Fitting a nanobody to a DUF2325 domain-containing protein

The site on this DUF2325 domain-containing protein from Bacillota poses a problem of mixed chemistry. Strand backbone, which needs well-aligned hydrogen-bond partners, lies beside a helix where charged, polar and greasy side chains alternate. A binder must cover the nonpolar patches without stranding polar groups away from water. Every structure and binding outcome here is a computational estimate, and none has been measured.

The target sequence is MSVVIIGGHERMERIYKDTGKKHGCKVKVFTKMQGNLMKRIGNPDYIVTFTDVVSHKLLDMTMKISRKKNIPNLRCHNSSLQALENALMEVKSNAKVNSLKKNQI

The starting nanobody is QVQLVESGGGVVQPGRSLRLSCAASGSTSSILSMGWYRQAPGKQRELVASILIELGLTNYADSVKGRFTISRDNSKNTMYLQMNSLKPEDTAVYYCYARPLFTNYDYDYDEYKYWGQGTQVTVSS

Predicted starting complex, target first:
């Protein structure tokens, strides 16, 4: 399962990646606006956006990408490590439910 | 739409137990997680316990670990909170919540929930 993390503190980027890996996710992290963000984000299964620490430009572009590509974007007001772990567990549960519904034969 | 109805609140003495129930009805096949919040007078609403339905994973506030147990009866779409060794600081209105499945492109993780009306729990001598 692939997840893109948007926002949060720049000093936390490695920790965000490691936490995602601990939960079995392929993770990309963008704490700052970057050129060509549409291509850099790709087509993850989910986006998690920390709205407590994010620039307006990064948030706006992420919302546009999420809408255009129809990628679920969870907006979280808390960018703590515990909040990330809780959000990832909810994303994993959501992915399991969607997989079960698609694979019913 | 999901409707949630709590029951089981009441007045009890310290050290006693209560069991709260939350019955879910409506579009219950799209519920991702359920849980309990509580709010004491003059305080912010706080998470007490949660359960991720398909993963079967539970989470508890530190203040209730070892005393409270969340469970779910899959056949009845009913969630329970067993509250043992109750203390005066557990006095609050307890709200059950349900978080629906998210499939579209934008969700506020903190606001995207259905709520019950609440049930009062009072622990006093």
């Amino acid at each position: 399962m692939s997840v893109v993390i948007i926002g949060g503190h720049e000093r936390m980027e490695r920790i965000y990646k490691d936490t995602g890996k601990k939960h079995g996710c392929k993770v990309k992290v963008f704490t700052k606006m970057q050129g060509n963000l549409m291509k850099r984000i790709g087509n993850p299964d989910y986006i998690v956006t920390f709205t407590d620490v994010v620039s307006h430009k990064l948030l706006d572009m992420t919302m546009k990408i999420s809408r255009k590509k129809n990628i679920p974007n969870l907006r979280c007001h808390n960018s703590s490590l515990q909040a990330l772990e809780n959000a990832l567990m909810e994303v994993k549960s959501n992915a399991k439910v969607n997989s079960l519904k698609k694979n019913q034969i | 739409q999901v409707q949630l109805v709590e029951s089981g609140g009441g007045v009890v003495q310290p050290g006693r137990s209560l069991r709260l129930s939350c019955a879910a009805s409506g579009s219950t096949s799209s519920i991702l997680s359920m849980g309990w919040y509580r709010q004491a007078p003059g305080k912010q609403r706080e998470l007490v316990a949660s359960i991720l339905i398909e993963l079967g994973l539970t989470n508890y506030a530190d203040s209730v670990k070892g005393r409270f147990t969340i469970s779910r009866d899959n056949s009845k779409n009913t969630m329970y909170l067993q509250m043992n060794s109750l203390k005066p600081e557990d006095t609050a209105v307890y709200y059950c919540y349900a978080r629906p499945l998210f499939t579209n492109y934008d969700y506020d993780y903190d606001e995207y929930k259905y709520w019950g009306q609440g049930t009062q729990v009072t622990v006093s001598s």

Numbering runs sequentially along each chain and follows no antibody convention. At the start, the binder's CDR3 loop pairs with the target strand from Asn73 to Arg75, while CDR1 and CDR2 rest on the target helix around Glu90 and Ser93. Substitutions are always in the binder, and each mutant is built on and compared with the running best.

The first mutant changes Leu55 to Trp in CDR2 and is expected to be a stronger binder. Leucine touches target Ser93, whereas the broad indole also reaches Lys96, plausibly covering more of the helix. Elsewhere, binder Asn59 and Tyr109 gain hydrogen bonds to target Asn86 and Glu90, respectively, while binder Phe102 loses some packing and Asp108 loses its salt bridge to target Arg75. Trp55 is carried forward.

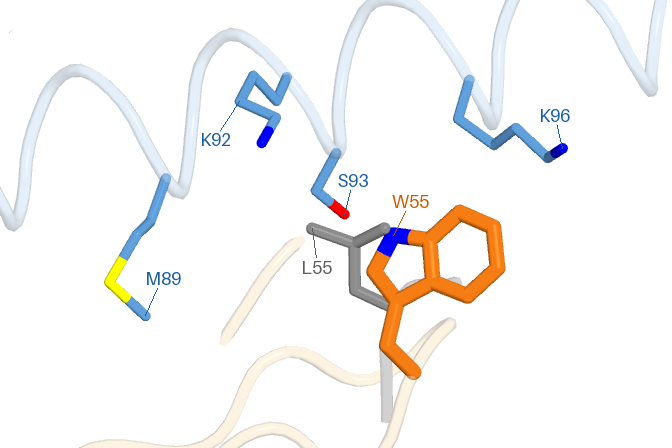
Leu55 to Trp near target Met89, Lys92, Ser93 and Lys96, with the old side chain gray, the new one orange and target residues blue. The close-ups each come from a single predicted structure, whose polar contacts are dashed; the text counts only contacts that most of the models share.

Combining Ser33 to Arg, Trp55 to Leu, Tyr107 to Gln and Asp108 to Glu gives a predicted loss. Arg33 in CDR1 and Glu108 in CDR3 form salt bridges with target Glu90 and Arg75, respectively, and Leu55 still lies against the helix. However, Gln107 only grazes target Asn73 and Arg75, where tyrosine made backbone hydrogen bonds. Weaker strand pairing may outweigh the new ion pairs, though no substitution is tested alone.

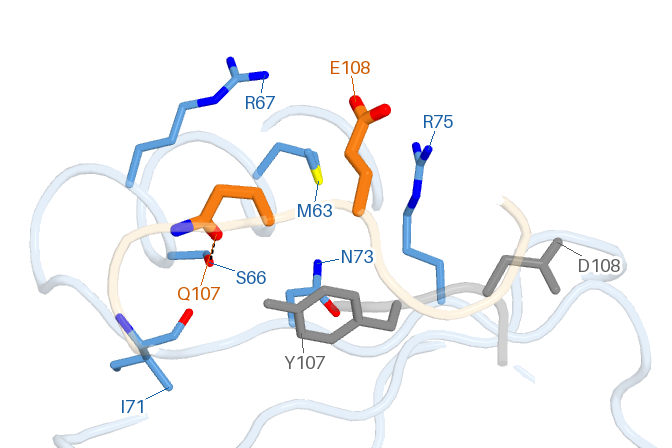
Tyr107 to Gln and Asp108 to Glu near target Arg67, Asn73 and Arg75, with the old binder laid onto the new pose.

With Asp106 to Trp in CDR3, predicted affinity falls sharply. The aspartate forms a salt bridge with target Arg75, which a bulky, neutral indole cannot reproduce. The mutant has no reliable modelled pose, so its contacts cannot be read.

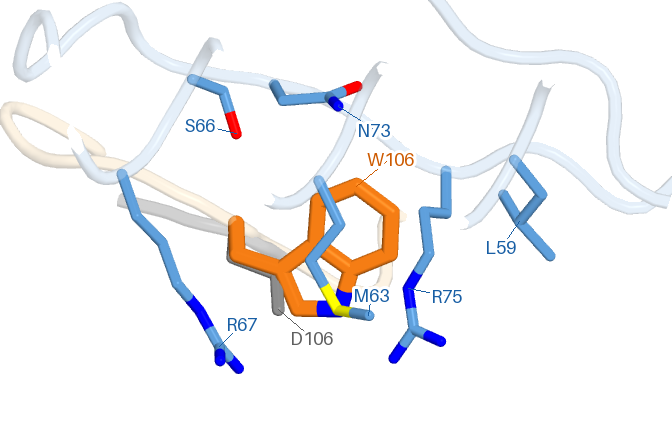
Asp106 to Trp, with target Met63, Ser66, Arg67, Asn73 and Arg75.

Tyr109 to Phe, also in CDR3, is expected to reduce affinity. The ring still packs against target Leu74, Cys76, Ala87 and Glu90, and the backbone still pairs with Arg75. Removing the hydroxyl removes the hydrogen bond to Glu90, and binder Asn59 also lets go of target Asn86. These polar contacts seem useful in this pose.

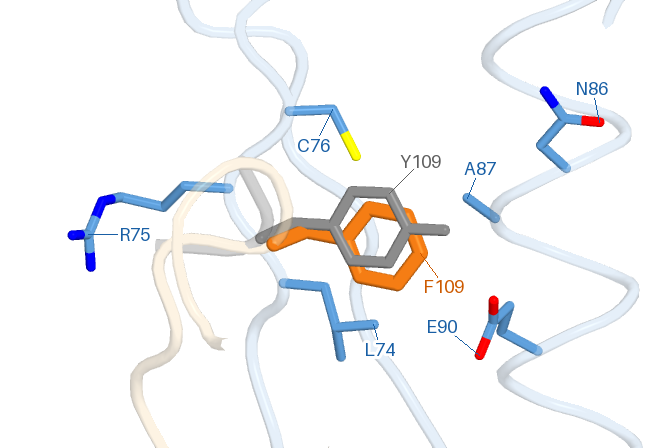
Tyr109 to Phe among target Leu74, Cys76, Ala87 and Glu90.

Changing Leu32 to Asn in CDR1 brings a large predicted loss. Leucine lies against target Glu90, Ser93 and Asn94, but asparagine finds no lasting partner. The pose shifts, bringing framework residues toward target Ser80 and Asn86 while binder Ser33 and Leu52 lose helix contacts. A nonpolar side chain here probably helps seat the loops, even against polar neighbors.

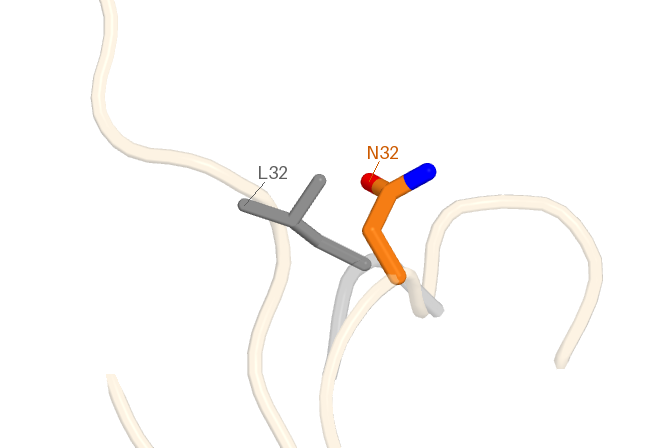
Leu32 to Asn, with the old binder laid onto the new pose and no target residue near enough to draw.

A CDR3 mutant carrying Tyr97 to Trp, Leu101 to Ile, Tyr105 to Asp and Tyr109 to Met is strongly disfavored by the calculation. Position 97 makes no persistent contact before or after, and Ile101 adds target Lys101 to its packing on Val97. Asp105 trades packing on target Asn70 for a backbone bond with Asn73. Met109 keeps its strand pairing but loses target Glu90 entirely. Removing aromatic rings from the interface may be costly, but the effects cannot be separated.

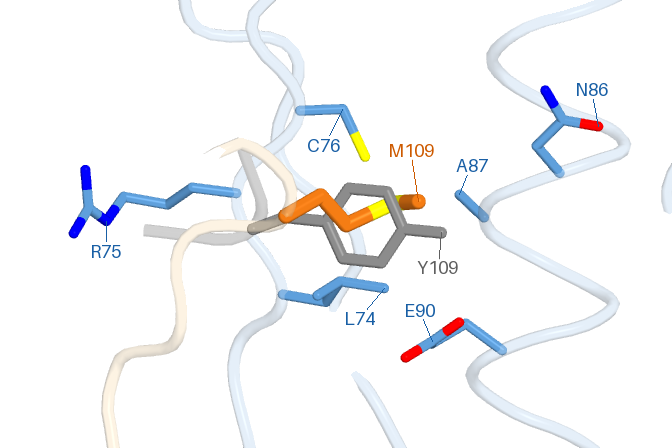
Tyr109 to Met, with target Leu74, Arg75, Cys76, Ala87 and Glu90.

Tyr105 to Phe alone is expected to make a weaker binder. Phenylalanine retains the packing on target Asn70 and adds hydrogen bonds involving the backbone, to Ser66 and Asn73, while binder Tyr109 loses touch with target Ala87. The contacts do not clearly explain the result.

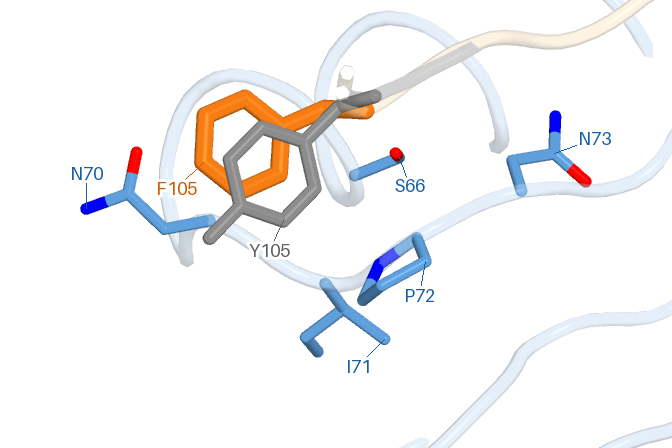
Tyr105 to Phe beside target Ser66, Asn70, Ile71, Pro72 and Asn73.

For Phe102 to Asn in CDR3, predicted affinity falls steeply. The phenyl ring packs against target Leu74 and Asn94, bridging strand and helix. A small amide is presumably a poor substitute for that nonpolar surface, and no dependable pose emerges.

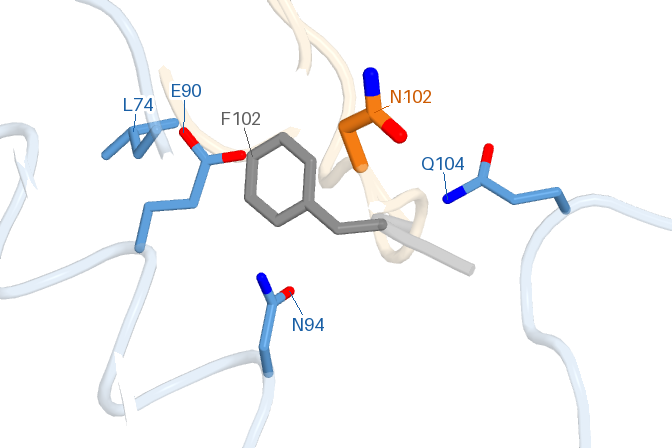
Phe102 to Asn near target Leu74, Glu90 and Asn94.

Asp106 to Ser is expected to reduce affinity greatly. Serine still hydrogen bonds to target Arg75, and binder Asp108 gains a bond to target His77, but the salt bridge is gone. Since even a small, polar replacement fares badly, the negative charge itself appears to matter.

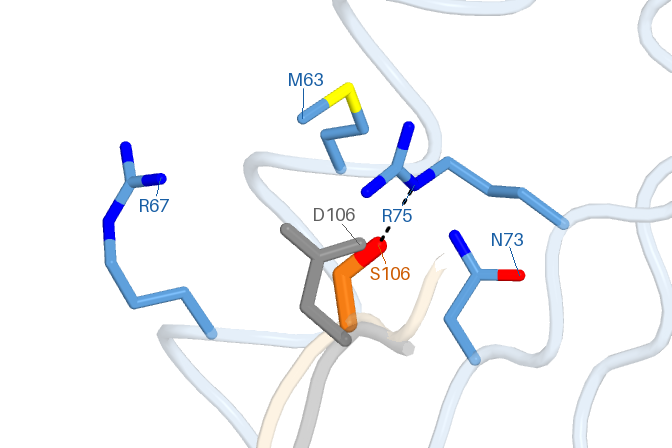
Asp106 to Ser, with target Met63, Arg67, Asn73 and Arg75.

Leu57 to Glu in CDR2 yields a predicted gain. Both side chains pack against target Met89, so the contacts offer no explanation. Glutamate may keep that packing through its methylene groups while presenting a more water-friendly tip. Glu57 joins Trp55 in the running best.

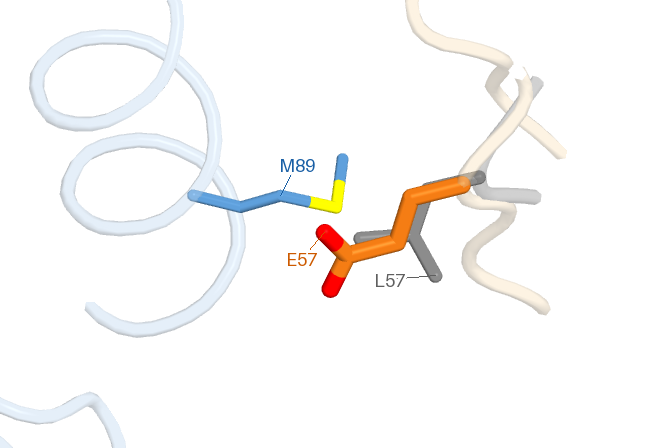
Leu57 to Glu next to target Met89.

Asp106 to Trp, now on this background, is expected to be a much weaker binder. This time a pose is modelled, with the indole against target Arg67 and the salt bridge to Arg75 absent. Packing on a neighboring arginine apparently cannot replace the ion pair.

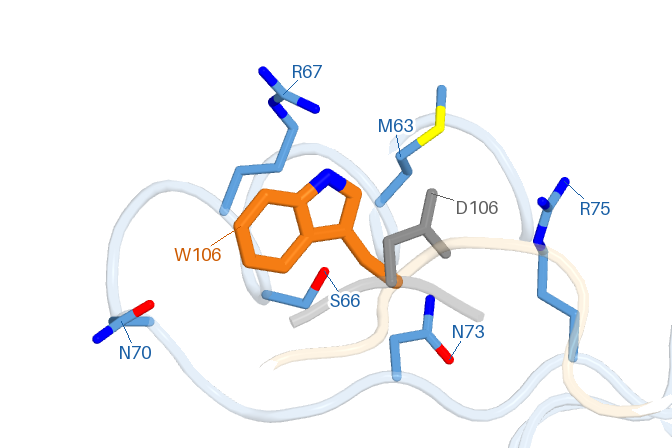
Asp106 to Trp among target Met63, Arg67, Asn70, Asn73 and Arg75.

Together, Leu52 to Gly, Glu57 to Tyr, Asn59 to Pro and Tyr107 to Phe are disfavored by the calculation. In CDR2, Gly52 gives up leucine's packing on target Met89, Glu90 and Ser93. Pro59 loses asparagine's hydrogen bond to target Asn86, although Tyr57 supplies one and stays on Met89. Phe107 preserves the strand pairing, so the cost more likely lies in CDR2, though this mutant cannot establish that.

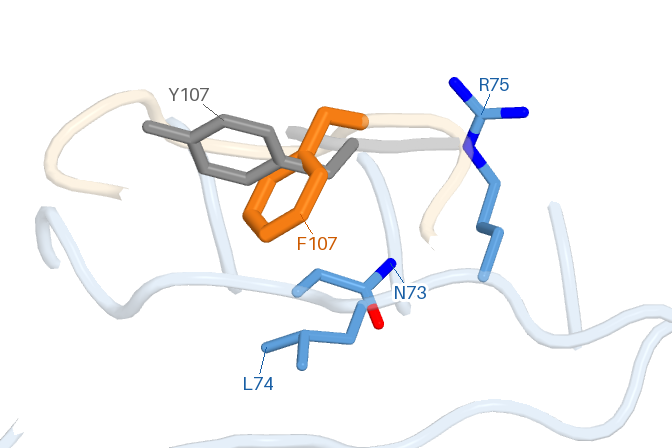
Tyr107 to Phe along target Asn73, Leu74 and Arg75.

The set Glu54 to Tyr, Glu57 to Leu, Phe102 to Leu and Asp106 to Pro produces a large predicted loss. Tyr54 in CDR2 keeps the contact with target Val97, but Leu57 leaves Met89, and Leu102 retains backbone bonding without the ring's packing on Leu74 and Asn94. Pro106 loses the salt bridge, and binder Tyr107 no longer pairs with target Arg75. Binder Asp108 picks up a salt bridge to that arginine, evidently too little to offset the combined changes.

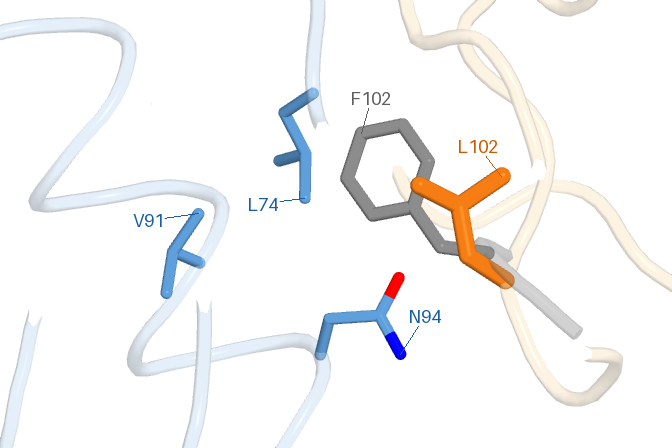
Phe102 to Leu, with target Leu74, Val91 and Asn94.

With Leu52 to Lys, Trp55 to Leu, Asp106 to Ser and Asp110 to Pro, predicted affinity falls a long way, and the binder cannot be placed with confidence. The original residues supply helix packing, the salt bridge to target Arg75 and, from Asp110 in CDR3, a hydrogen bond to the backbone of target His77. Ser106 is already heavily disfavored alone, so little can be inferred about the others.

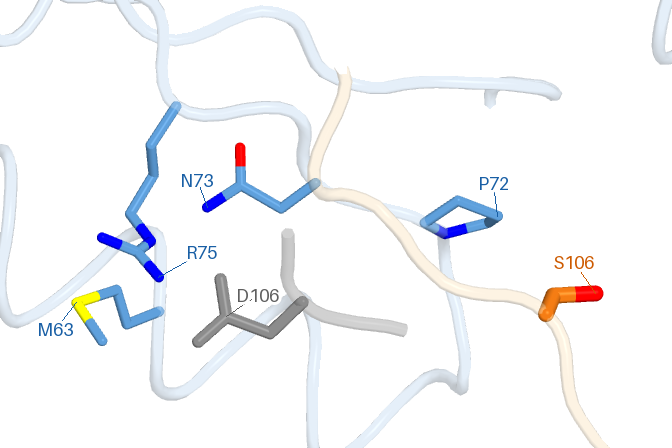
Asp106 to Ser near target Met63, Asn73 and Arg75, with the mutant laid onto the earlier design's pose.

Asp108 to Asn leaves predicted affinity essentially unchanged. Either side chain only brushes target Arg75, suggesting that this charge, unlike the one at binder position 106, does little here. The running best keeps Asp108.

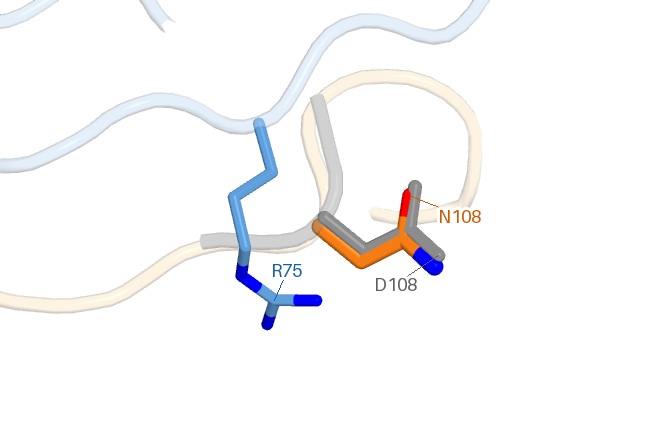
Asp108 to Asn beside target Arg75.

Combining Leu52 to Pro, Trp55 to Ile, Tyr107 to Phe and Tyr109 to Phe is expected to enhance affinity. Pro52 keeps only target Ser93 of leucine's partners, and Ile55 skims the helix where tryptophan packed against it. Both phenylalanines maintain strand pairing and contact with target Leu74, though Phe109 cannot hydrogen bond to Glu90. The pose shifts: binder Leu32 moves to target Val97, Ser33 switches from target Glu90 to Asn94, and framework Tyr37 meets target Asn86. Phe109 is disfavored alone, so the gain may depend on this new seating. All these substitutions are kept, and none can take individual credit.

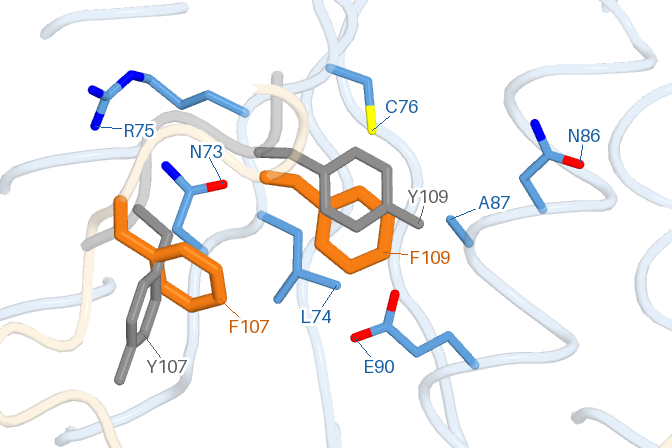
Tyr109 to Phe and Tyr107 to Phe, with target Asn73, Leu74, Arg75, Cys76, Ala87 and Glu90.

This mutant is the best design overall, with a confidently modelled interface and a large predicted gain over the start. It differs from the starting nanobody by Pro52, Ile55, Glu57, Phe107 and Phe109.

Its sequence is QVQLVESGGGVVQPGRSLRLSCAASGSTSSILSMGWYRQAPGKQRELVASIPIEIGETNYADSVKGRFTISRDNSKNTMYLQMNSLKPEDTAVYYCYARPLFTNYDFDFDEYKYWGQGTQVTVSS

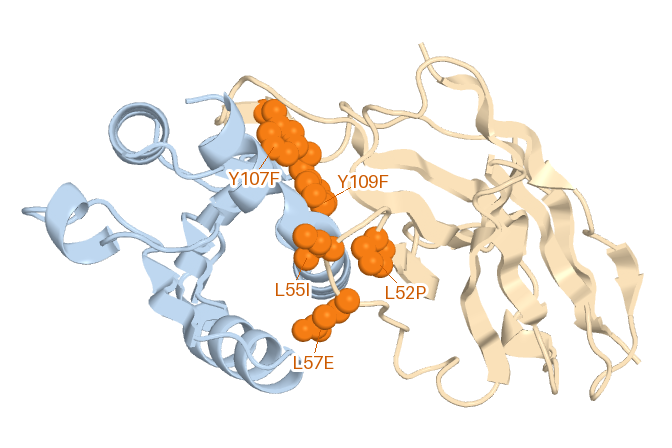
The whole final complex, with the target pale blue, the binder pale orange and side chains that differ from the start as orange spheres.

The predictions favor a binder whose CDR3 pairs backbone to backbone with target Asn73 and Arg75, with aspartate at binder position 106 to meet the arginine's charge. Around that anchor they favor aromatic side chains: phenylalanine at 102, tyrosine at 105, and rings at 107 and 109 against target Leu74. Whether 109 benefits from a hydroxyl seems to depend on the pose.

Along the helix, the calculations prefer nonpolar Leu32 and Glu57 in the binder, while positions 52 and 55 accept smaller residues in the shifted pose. There, binder Arg99 and Lys113 form salt bridges with target Glu90, binder Glu54 pairs with target Lys96, and the framework contacts target Gln82 and Asn86, although these interactions are not tested individually. The changes to avoid, on these predictions, are neutralizing Asp106, putting a small polar residue such as asparagine at 32 or 102, and giving up strand pairing for extra salt bridges.